# Design review: an antibody Fv against a DUF952 domain-containing protein

The surface covered by this binder was a mixed one: a helical stretch with acidic and basic ends, a neighboring strand with an exposed phenylalanine, and a loop rich in proline and alanine. It belonged to a DUF952 domain-containing protein from Alphaproteobacteria. The binder was an antibody Fv, with chains VH and VL numbered sequentially from their first residues.

Target sequence: MPLIFKIESESVWREAVATGWYAGADVDRSDGFVHFSTAQQITETAQRHFRGRAGLLAVAFEASDFGDRLVWEPSRGGALFPHLYPAAEGARIGLDPTRALWTMELPLGSDGVPIIPDRILAC

Starting binder: VH: EVQLQQSGPELVQPGASVKISCKTSGYAFDFPKIHWVKQSHGKSLEWIGGINHRFGSTSYKQSFKDKATLTVDKSSSTAYMELNSLTSEDSAVYYCATHKFEYWGQGTLVTVSA VL: DILLTQSPAILSVSPGERVSFSCRASQSVYNYLHWFQQRINGSPRLLIEYADQSVSGIPSRFSGSGSGTDFTLTINSVESEDIADYYCQQGLSLPHTFGSGTKLEIK

Structure prediction before any mutation:
Amino acid sequence: MPLIFKIESESVWREAVATGWYAGADVDRSDGFVHFSTAQQITETAQRHFRGRAGLLAVAFEASDFGDRLVWEPSRGGALFPHLYPAAEGARIGLDPTRALWTMELPLGSDGVPIIPDRILAC
Amino acid sequence: EVQLQQSGPELVQPGASVKISCKTSGYAFDFPKIHWVKQSHGKSLEWIGGINHRFGSTSYKQSFKDKATLTVDKSSSTAYMELNSLTSEDSAVYYCATHKFEYWGQGTLVTVSA
Amino acid sequence: DILLTQSPAILSVSPGERVSFSCRASQSVYNYLHWFQQRINGSPRLLIEYADQSVSGIPSRFSGSGSGTDFTLTINSVESEDIADYYCQQGLSLPHTFGSGTKLEIK
Repeated sequence: MPLIFKIESESVWREAVATGWYAGADVDRSDGFVHFSTAQQITETAQRHFRGRAGLLAVAFEASDFGDRLVWEPSRGGALFPHLYPAAEGARIGLDPTRALWTMELPLGSDGVPIIPDRILAC
Repeated sequence: EVQLQQSGPELVQPGASVKISCKTSGYAFDFPKIHWVKQSHGKSLEWIGGINHRFGSTSYKQSFKDKATLTVDKSSSTAYMELNSLTSEDSAVYYCATHKFEYWGQGTLVTVSA
Repeated sequence: DILLTQSPAILSVSPGERVSFSCRASQSVYNYLHWFQQRINGSPRLLIEYADQSVSGIPSRFSGSGSGTDFTLTINSVESEDIADYYCQQGLSLPHTFGSGTKLEIK
């Protein structure tokens, strides 16, 4: 199973670790699932959605750790993206941040796009 | 091609309820979410709520929480919206749409007679 | 709720003219801003997604720009079939919201 990645602000992620629950980004709550990217998808995700945003982390997860909650669904463009649904009917979206394998800072590039470290791209 | 086919127009009396259907076709897999949108005559679009096709979980705009009830029948790939306690304020065209609003139903006109 | 303000309410142009539609969000929606066309008696039709991304099947004369709070839809050469109402919509947070619309008329 591949690694999957969440781009999130360092402050939001730190708060999630402190409280024991990551409740997703605004768009995740709006859509009803946590959006992730693969190593092959994350550069475009950063470019499309995170331009000009500093203070970001990529948070790595093992896709198999989520079981049936992780559903690979077509996004615009037809490619399959990993979406993490609530654990049960009526549960809210999100995840236990102790499932994170590691985090990496995404520094802002000179063109305003967060730079994806080679360690992530090699995954 | 993806299609959303809605049930036909409704002429109803105040205080009644109506249930609008939205059948999806043309996908190998269910859409993750179906949205419902209200458009009163000559006015803009107003999001009512959405329903997750897999779990049946719902989200509603606050003003519609006591007005609309969203359900799905996975076996027929059909989403439903029931509007209760109808008043003239509820007369509108109602649309269903896919998760990212990329496909829309043809609309269902609901007319509440005075 | 994120308010989307569209201006002007009505645009009147001649065929072949370039026209621009404005949408302003009450707070940043990053690039989660989408544009729709609705012809008379028709359903909304997605034109531009994520502020500036083309949608399959939409004529290339339609383009979008902007990010954050200020967004623009442009038709580079208006055709008679473009007579419609145009709406912006934000998908960042619930409730999803639509702008009030801009009506495009031909002089």

Structures and outcomes alike were computed, with binding judged from modelled complexes and never measured.

In the starting model, VH lay over the target's strands and loops. VH P32 and R54 met target E73, the latter through a salt bridge, while N52 and F55 lay against target Y85. VH K33 hydrogen-bonded to the backbone of target S30, and H99 sat against D31 and F33. VL took the helical side: Y30 met target R53, N31 and Y32 met the R48/H49 end, and L92, L94 and H96 lined D26, V27 and S30.

Each design below was built on the baseline, meaning the best design up to that point.

## VH D30V

This mutation replaced an acidic residue in CDR-H1 with a small nonpolar one. D30 had no steady contact with the target. Binding after D30V was predicted to be better than that of the baseline, and V30 was carried forward. V30 made no steady contact either, so the contacts did not explain the gain.

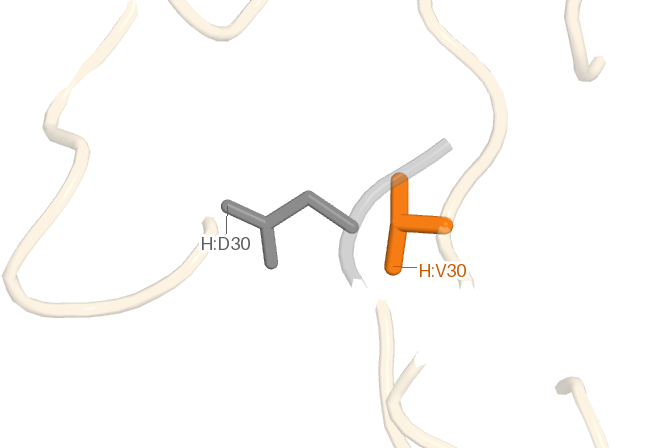
Close-up of VH D30V, with the old side chain in gray and the new one in orange; no target residue is close enough to be drawn in blue. In every panel, a dashed line is a polar contact in that particular model; some don't hold up in repeat predictions, and the text doesn't count them.

## VH P32K

P32, also in CDR-H1, rested against target E73 and Y85. The P32K design was predicted to be neither a stronger nor a weaker binder than the baseline, which stayed as it was. K32 kept both neighbors, reached F33 and formed a salt bridge with E73. The cost of holding a flexible lysine in place may have offset the added charge pairing.

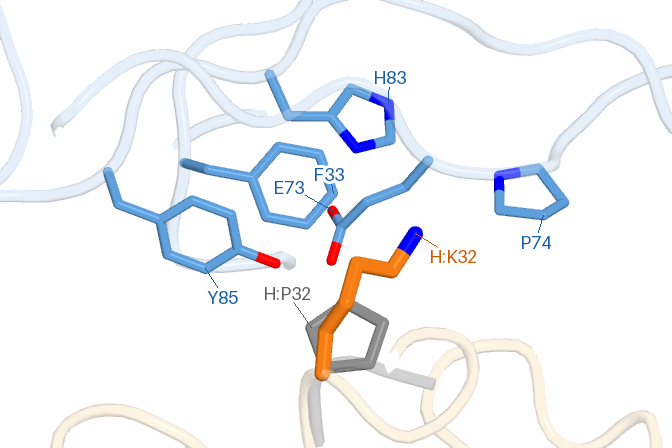
Close-up of VH P32K with target residues F33, E73, P74, H83 and Y85.

## VL Y30F

Y30 in CDR-L1 lay against target R53. This mutation removed only its hydroxyl. After Y30F, the predicted affinity for the target was the same, and the baseline was kept. F30 held the same contact, and VH K100 picked up a hydrogen bond to target S75. The hydroxyl probably contributed little, since the aromatic ring alone kept the contact with R53.

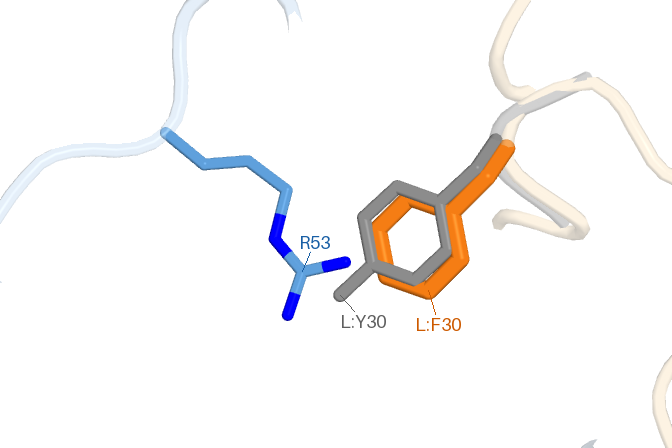
Close-up of VL Y30F with target residue R53.

## VH N52L/H53R/S57R

Three CDR-H2 residues changed together. N52 made only marginal contact with target Y85, and H53 and S57 had no steady contact. Carrying all three mutations, the complex was predicted to be more stable than the baseline, and all three were carried forward.

L52 settled against target G32 and F33. R57 lay on P86, and its side chain hydrogen-bonded to the backbone of A91. R53 still touched nothing steadily. Nearby, VH R54 gained a hydrogen bond to the backbone of D68 and contact with Y85, F55 shifted from Y85 to A88, and VL L92 lost its backbone hydrogen bond with V27. A nonpolar side chain beside F33 and a long polar one at the loop plausibly helped, but their shares could not be separated.

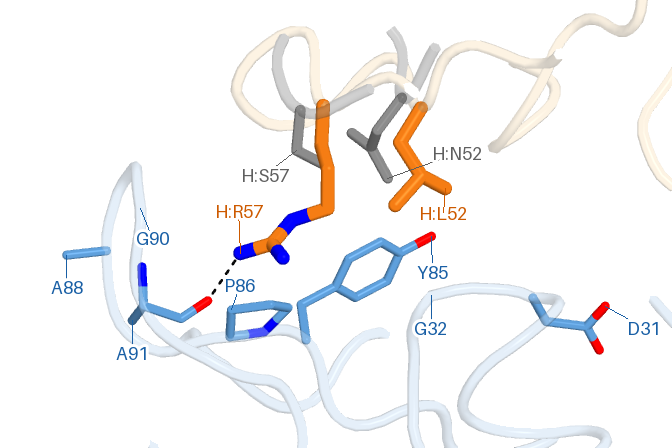
Close-up of VH N52L and S57R with target residues D31, G32, Y85, P86, A88, G90 and A91.

## VH F29S/P32Y/H99R

F29 had no steady contact, P32 touched target F33 and E73, and H99 only grazed D31 and F33. This combination was a probable large impairment on the target, by prediction, and none of it was kept. S29 now met P74, and Y32 kept both of the proline's neighbors. R99 moved to the edge of P74 and S75, while L52 lost F33. An added positive charge near target R76 may have hurt, though H99R was not tested alone.

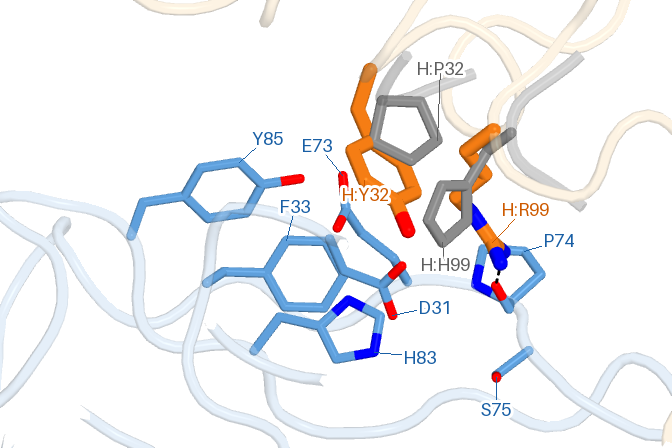
Close-up of VH P32Y and H99R with target residues D31, F33, E73, P74, S75, H83 and Y85.

## VH F29S

Here the first of those mutations stood by itself, replacing a large aromatic residue that had no steady target contact. In this binder, F29S was not predicted to alter binding, and the baseline retained F29. S29 made no steady contact either, which fits a position with little direct role in that model.

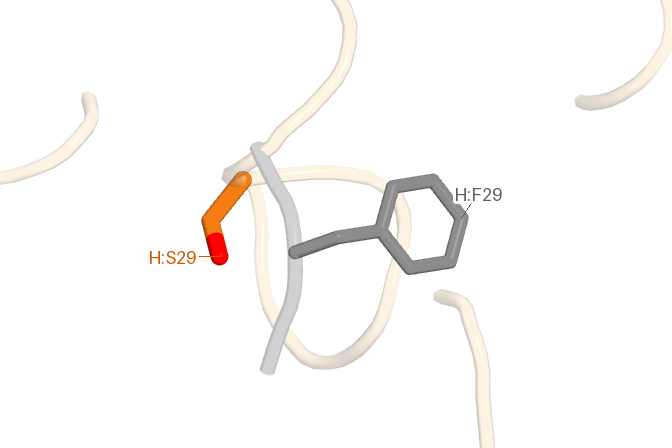
Close-up of VH F29S, with the old binder laid onto the new model; no target residue is close enough to be drawn.

## VH F29S/L52N/R57L

F29S returned alongside two CDR-H2 mutations. L52 had been lying on target G32 and F33, and R57 on P86 with a hydrogen bond to the backbone of A91. Predicted binding was worse than that of the baseline, and all three were dropped.

N52 turned to Y85, with a hydrogen bond, and left F33. L57 stayed on P86 but could not replace the arginine's hydrogen bond. VH R54 also lost the D68 backbone and moved to V71, while F55 went from A88 back to Y85. Since F29S alone had been neutral, the loss more likely came from L52N, R57L or both.

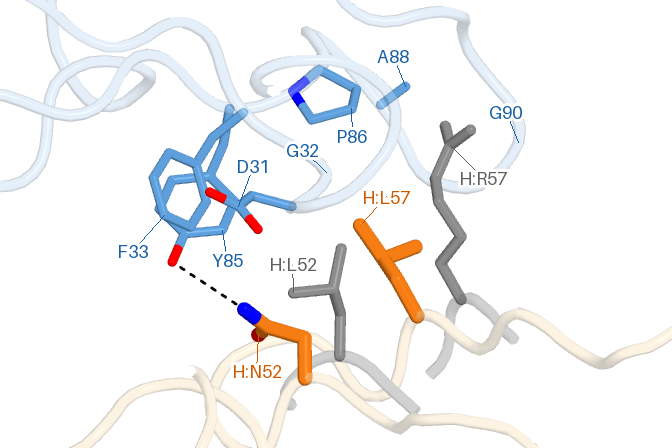
Close-up of VH R57L and L52N with target residues D31, G32, F33, Y85, P86, A88 and G90.

## VL Y32T

Y32 in CDR-L1 lay across target V27 and H49. Toward the target, the Y32T design was predicted to be the weaker binder, so Y32 stayed. T32 made no steady contact. Threonine is smaller and has no aromatic ring, so the likely cause was lost contact surface.

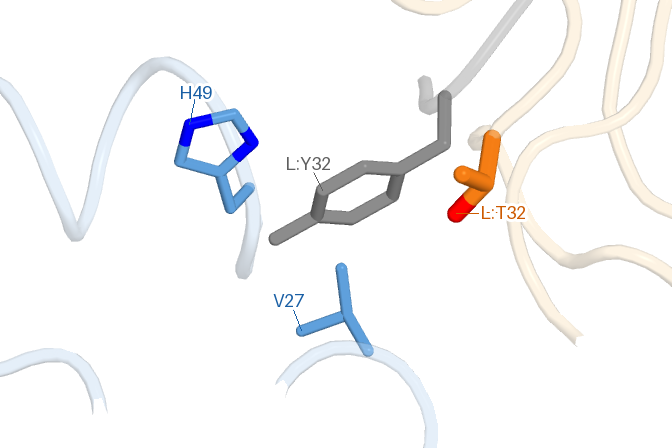
Close-up of VL Y32T with target residues V27 and H49.

## VL Y30K/G91P/L92Y

Y30 lay on target R53, and G91 only brushed V27 and S30. L92 rested on D26 and V27, and its backbone hydrogen-bonded to S30. With these three mutations, the predicted affinity was far lower, and the baseline was unchanged.

K30 stayed against R53 despite their like charges, and P91 touched no more than glycine had. Y92 gained a hydrogen bond to D26 but lost the backbone one to S30. Charge repulsion at R53 may have contributed, but the design could not apportion the loss.

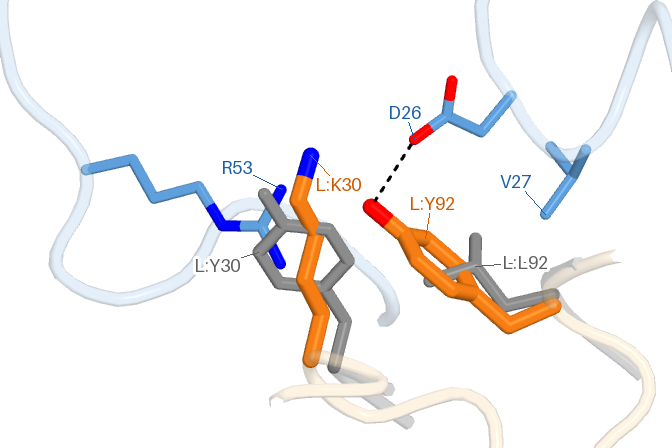
Close-up of VL L92Y and Y30K with target residues D26, V27 and R53.

## VH F55W with VL Y30F/L94I

VH F55 lay on target A88 and E89, and VL Y30 on R53. VL L94 packed against S30 and hydrogen-bonded to it through its backbone. With all three changed, the complex was predicted to be as stable as the baseline, which was kept. W55 added P86 to its neighbors, while F30 and I94 preserved the old contacts. Each swap kept a similar nonpolar or aromatic character, which may be why little changed.

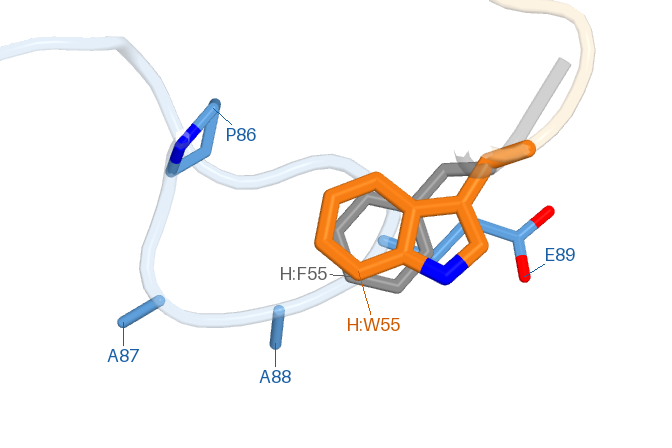
Close-up of VH F55W with target residues P86, A87, A88 and E89.

## VH R54D/F55Y with VL Y32L/H96S

VH R54 hydrogen-bonded to the backbone of target D68 and lay on Y85, and F55 covered A88 and E89. VL Y32 covered V27 and H49, while H96 barely reached S30. This was a probable large impairment on the target, again by prediction, and nothing was carried forward. The modelled arrangement was too uncertain to read new contacts from. Putting an acidic residue near D68 could plausibly have caused repulsion, but the four mutations could not be separated.

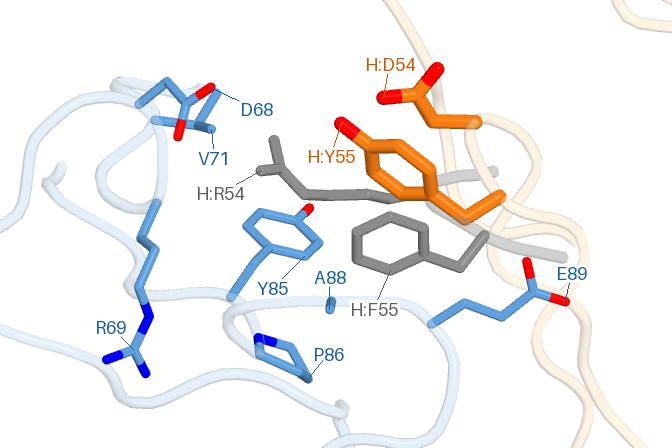
Close-up of VH F55Y and R54D, with the variant laid onto the earlier design's model, and target residues D68, R69, V71, Y85, P86, A88 and E89.

## VH F29S/P32Y/K100D with VL Y30E

F29 had no steady contact, P32 touched target F33 and E73, K100 barely met S75 and R76, and VL Y30 lay on R53. In this binder, the combination was predicted to boost binding, and all four mutations joined the baseline.

S29 met P74. Y32 covered F33, E73 and H83, and its side chain hydrogen-bonded to the backbone of P74. D100 formed a salt bridge with R76, and E30 formed one with R53 despite sitting near acidic D26. Acidic side chains facing two target arginines offer a sensible reason, though the individual contributions stayed unresolved.

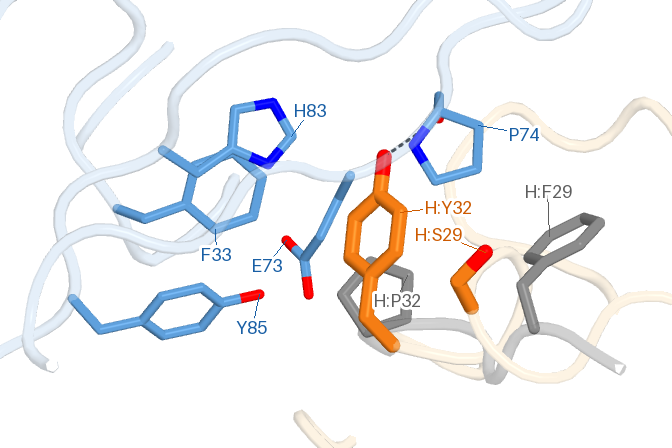
Close-up of VH P32Y and F29S with target residues F33, E73, P74, H83 and Y85.

## VH Y32N/L52I with VL Y32A

VH Y32 held the contacts just described, L52 lay on target G32, F33 and Y85, and VL Y32 lay on V27. Binding was predicted to be far worse than that of the baseline, and all three mutations were rejected.

VH N32 met Y85 and hydrogen-bonded to E73 through its backbone, but lost F33 and H83. I52 kept only Y85, and VL A32 had no steady contact. New contacts from VH F55 to P86 and H99 to F33 did not compensate. Reduced side-chain coverage was the likeliest common thread.

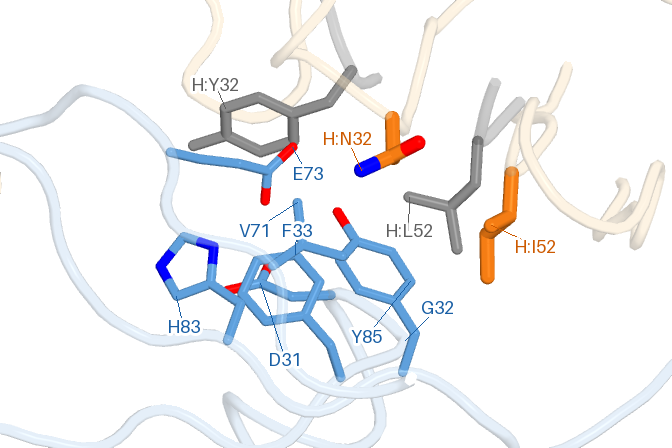
Close-up of VH Y32N and L52I with target residues D31, G32, F33, V71, E73, H83 and Y85.

## VH S29P/R54Y/H99S with VL Y32V

VH S29 lay on target P74, and H99 barely touched it. VH R54 lay on Y85 and met D68 through a salt bridge and a hydrogen bond to its backbone. VL Y32 lay on V27. The four-mutation design was predicted to be much the weaker binder, and the baseline stood.

P29 and S99 made no steady contact. Y54 kept the hydrogen bond to D68's backbone and packed on V71 and Y85, but an uncharged tyrosine could not keep the salt bridge. V32 still met V27, while VH Y32 lost its hydrogen bond to P74's backbone. The lost charge pairing may have mattered, alongside the other changes.

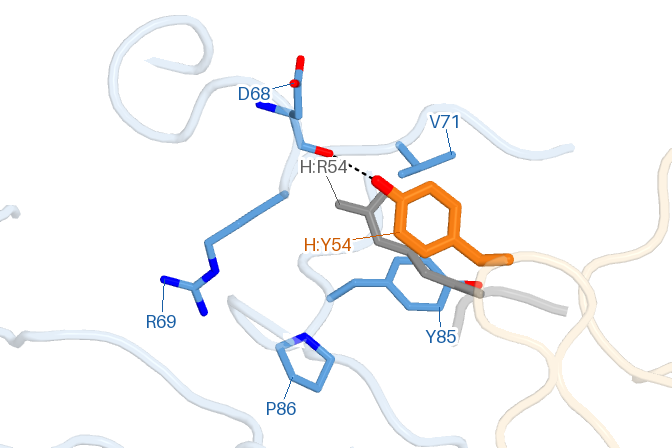
Close-up of VH R54Y with target residues D68, R69, V71, Y85 and P86.

## The overall best design

The best design was the one that introduced VH F29S/P32Y/K100D and VL Y30E, on top of VH D30V and N52L/H53R/S57R. It was predicted to bind far better than the starting binder, with a confidently modelled interface.

Final binder: VH: EVQLQQSGPELVQPGASVKISCKTSGYASVFYKIHWVKQSHGKSLEWIGGILRRFGRTSYKQSFKDKATLTVDKSSSTAYMELNSLTSEDSAVYYCATHDFEYWGQGTLVTVSA VL: DILLTQSPAILSVSPGERVSFSCRASQSVENYLHWFQQRINGSPRLLIEYADQSVSGIPSRFSGSGSGTDFTLTINSVESEDIADYYCQQGLSLPHTFGSGTKLEIK

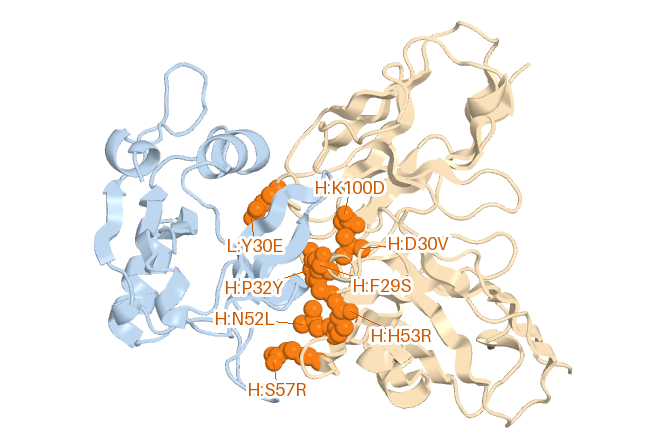
The whole final complex, with the target in pale blue, the binder in pale orange and the side chains that differ from the start as orange spheres.

## What this target wants from a binder

The predictions favored a nonpolar center with charged residues matched around it. At VH 52, leucine suited target G32 and F33; designs with asparagine or isoleucine there fared worse, though always with other changes. VH 32 tolerated proline or lysine, and tyrosine appeared in both a strong and a poor combination, so its value depended on its companions.

Around the edge, the predictions favored an acidic residue at VH 100 facing R76, and arginine at VH 54 facing D68 and Y85. Arginine at VH 57 was favored for reaching the A91 backbone. At VL 30, tyrosine and phenylalanine looked interchangeable, glutamate could pair with R53, and lysine was best avoided. These charge lessons came from combined mutations and remain tentative.

The clearest single-residue lesson was to keep tyrosine at VL 32, over V27: threonine alone weakened predicted binding, and leucine, alanine and valine appeared only in much poorer combinations. At VH 55, a large aromatic suited the A88/E89 loop, with tryptophan tolerated. VH K33 and VL N31, never varied, held the backbones of S30 and R48 and would be sensible to leave alone.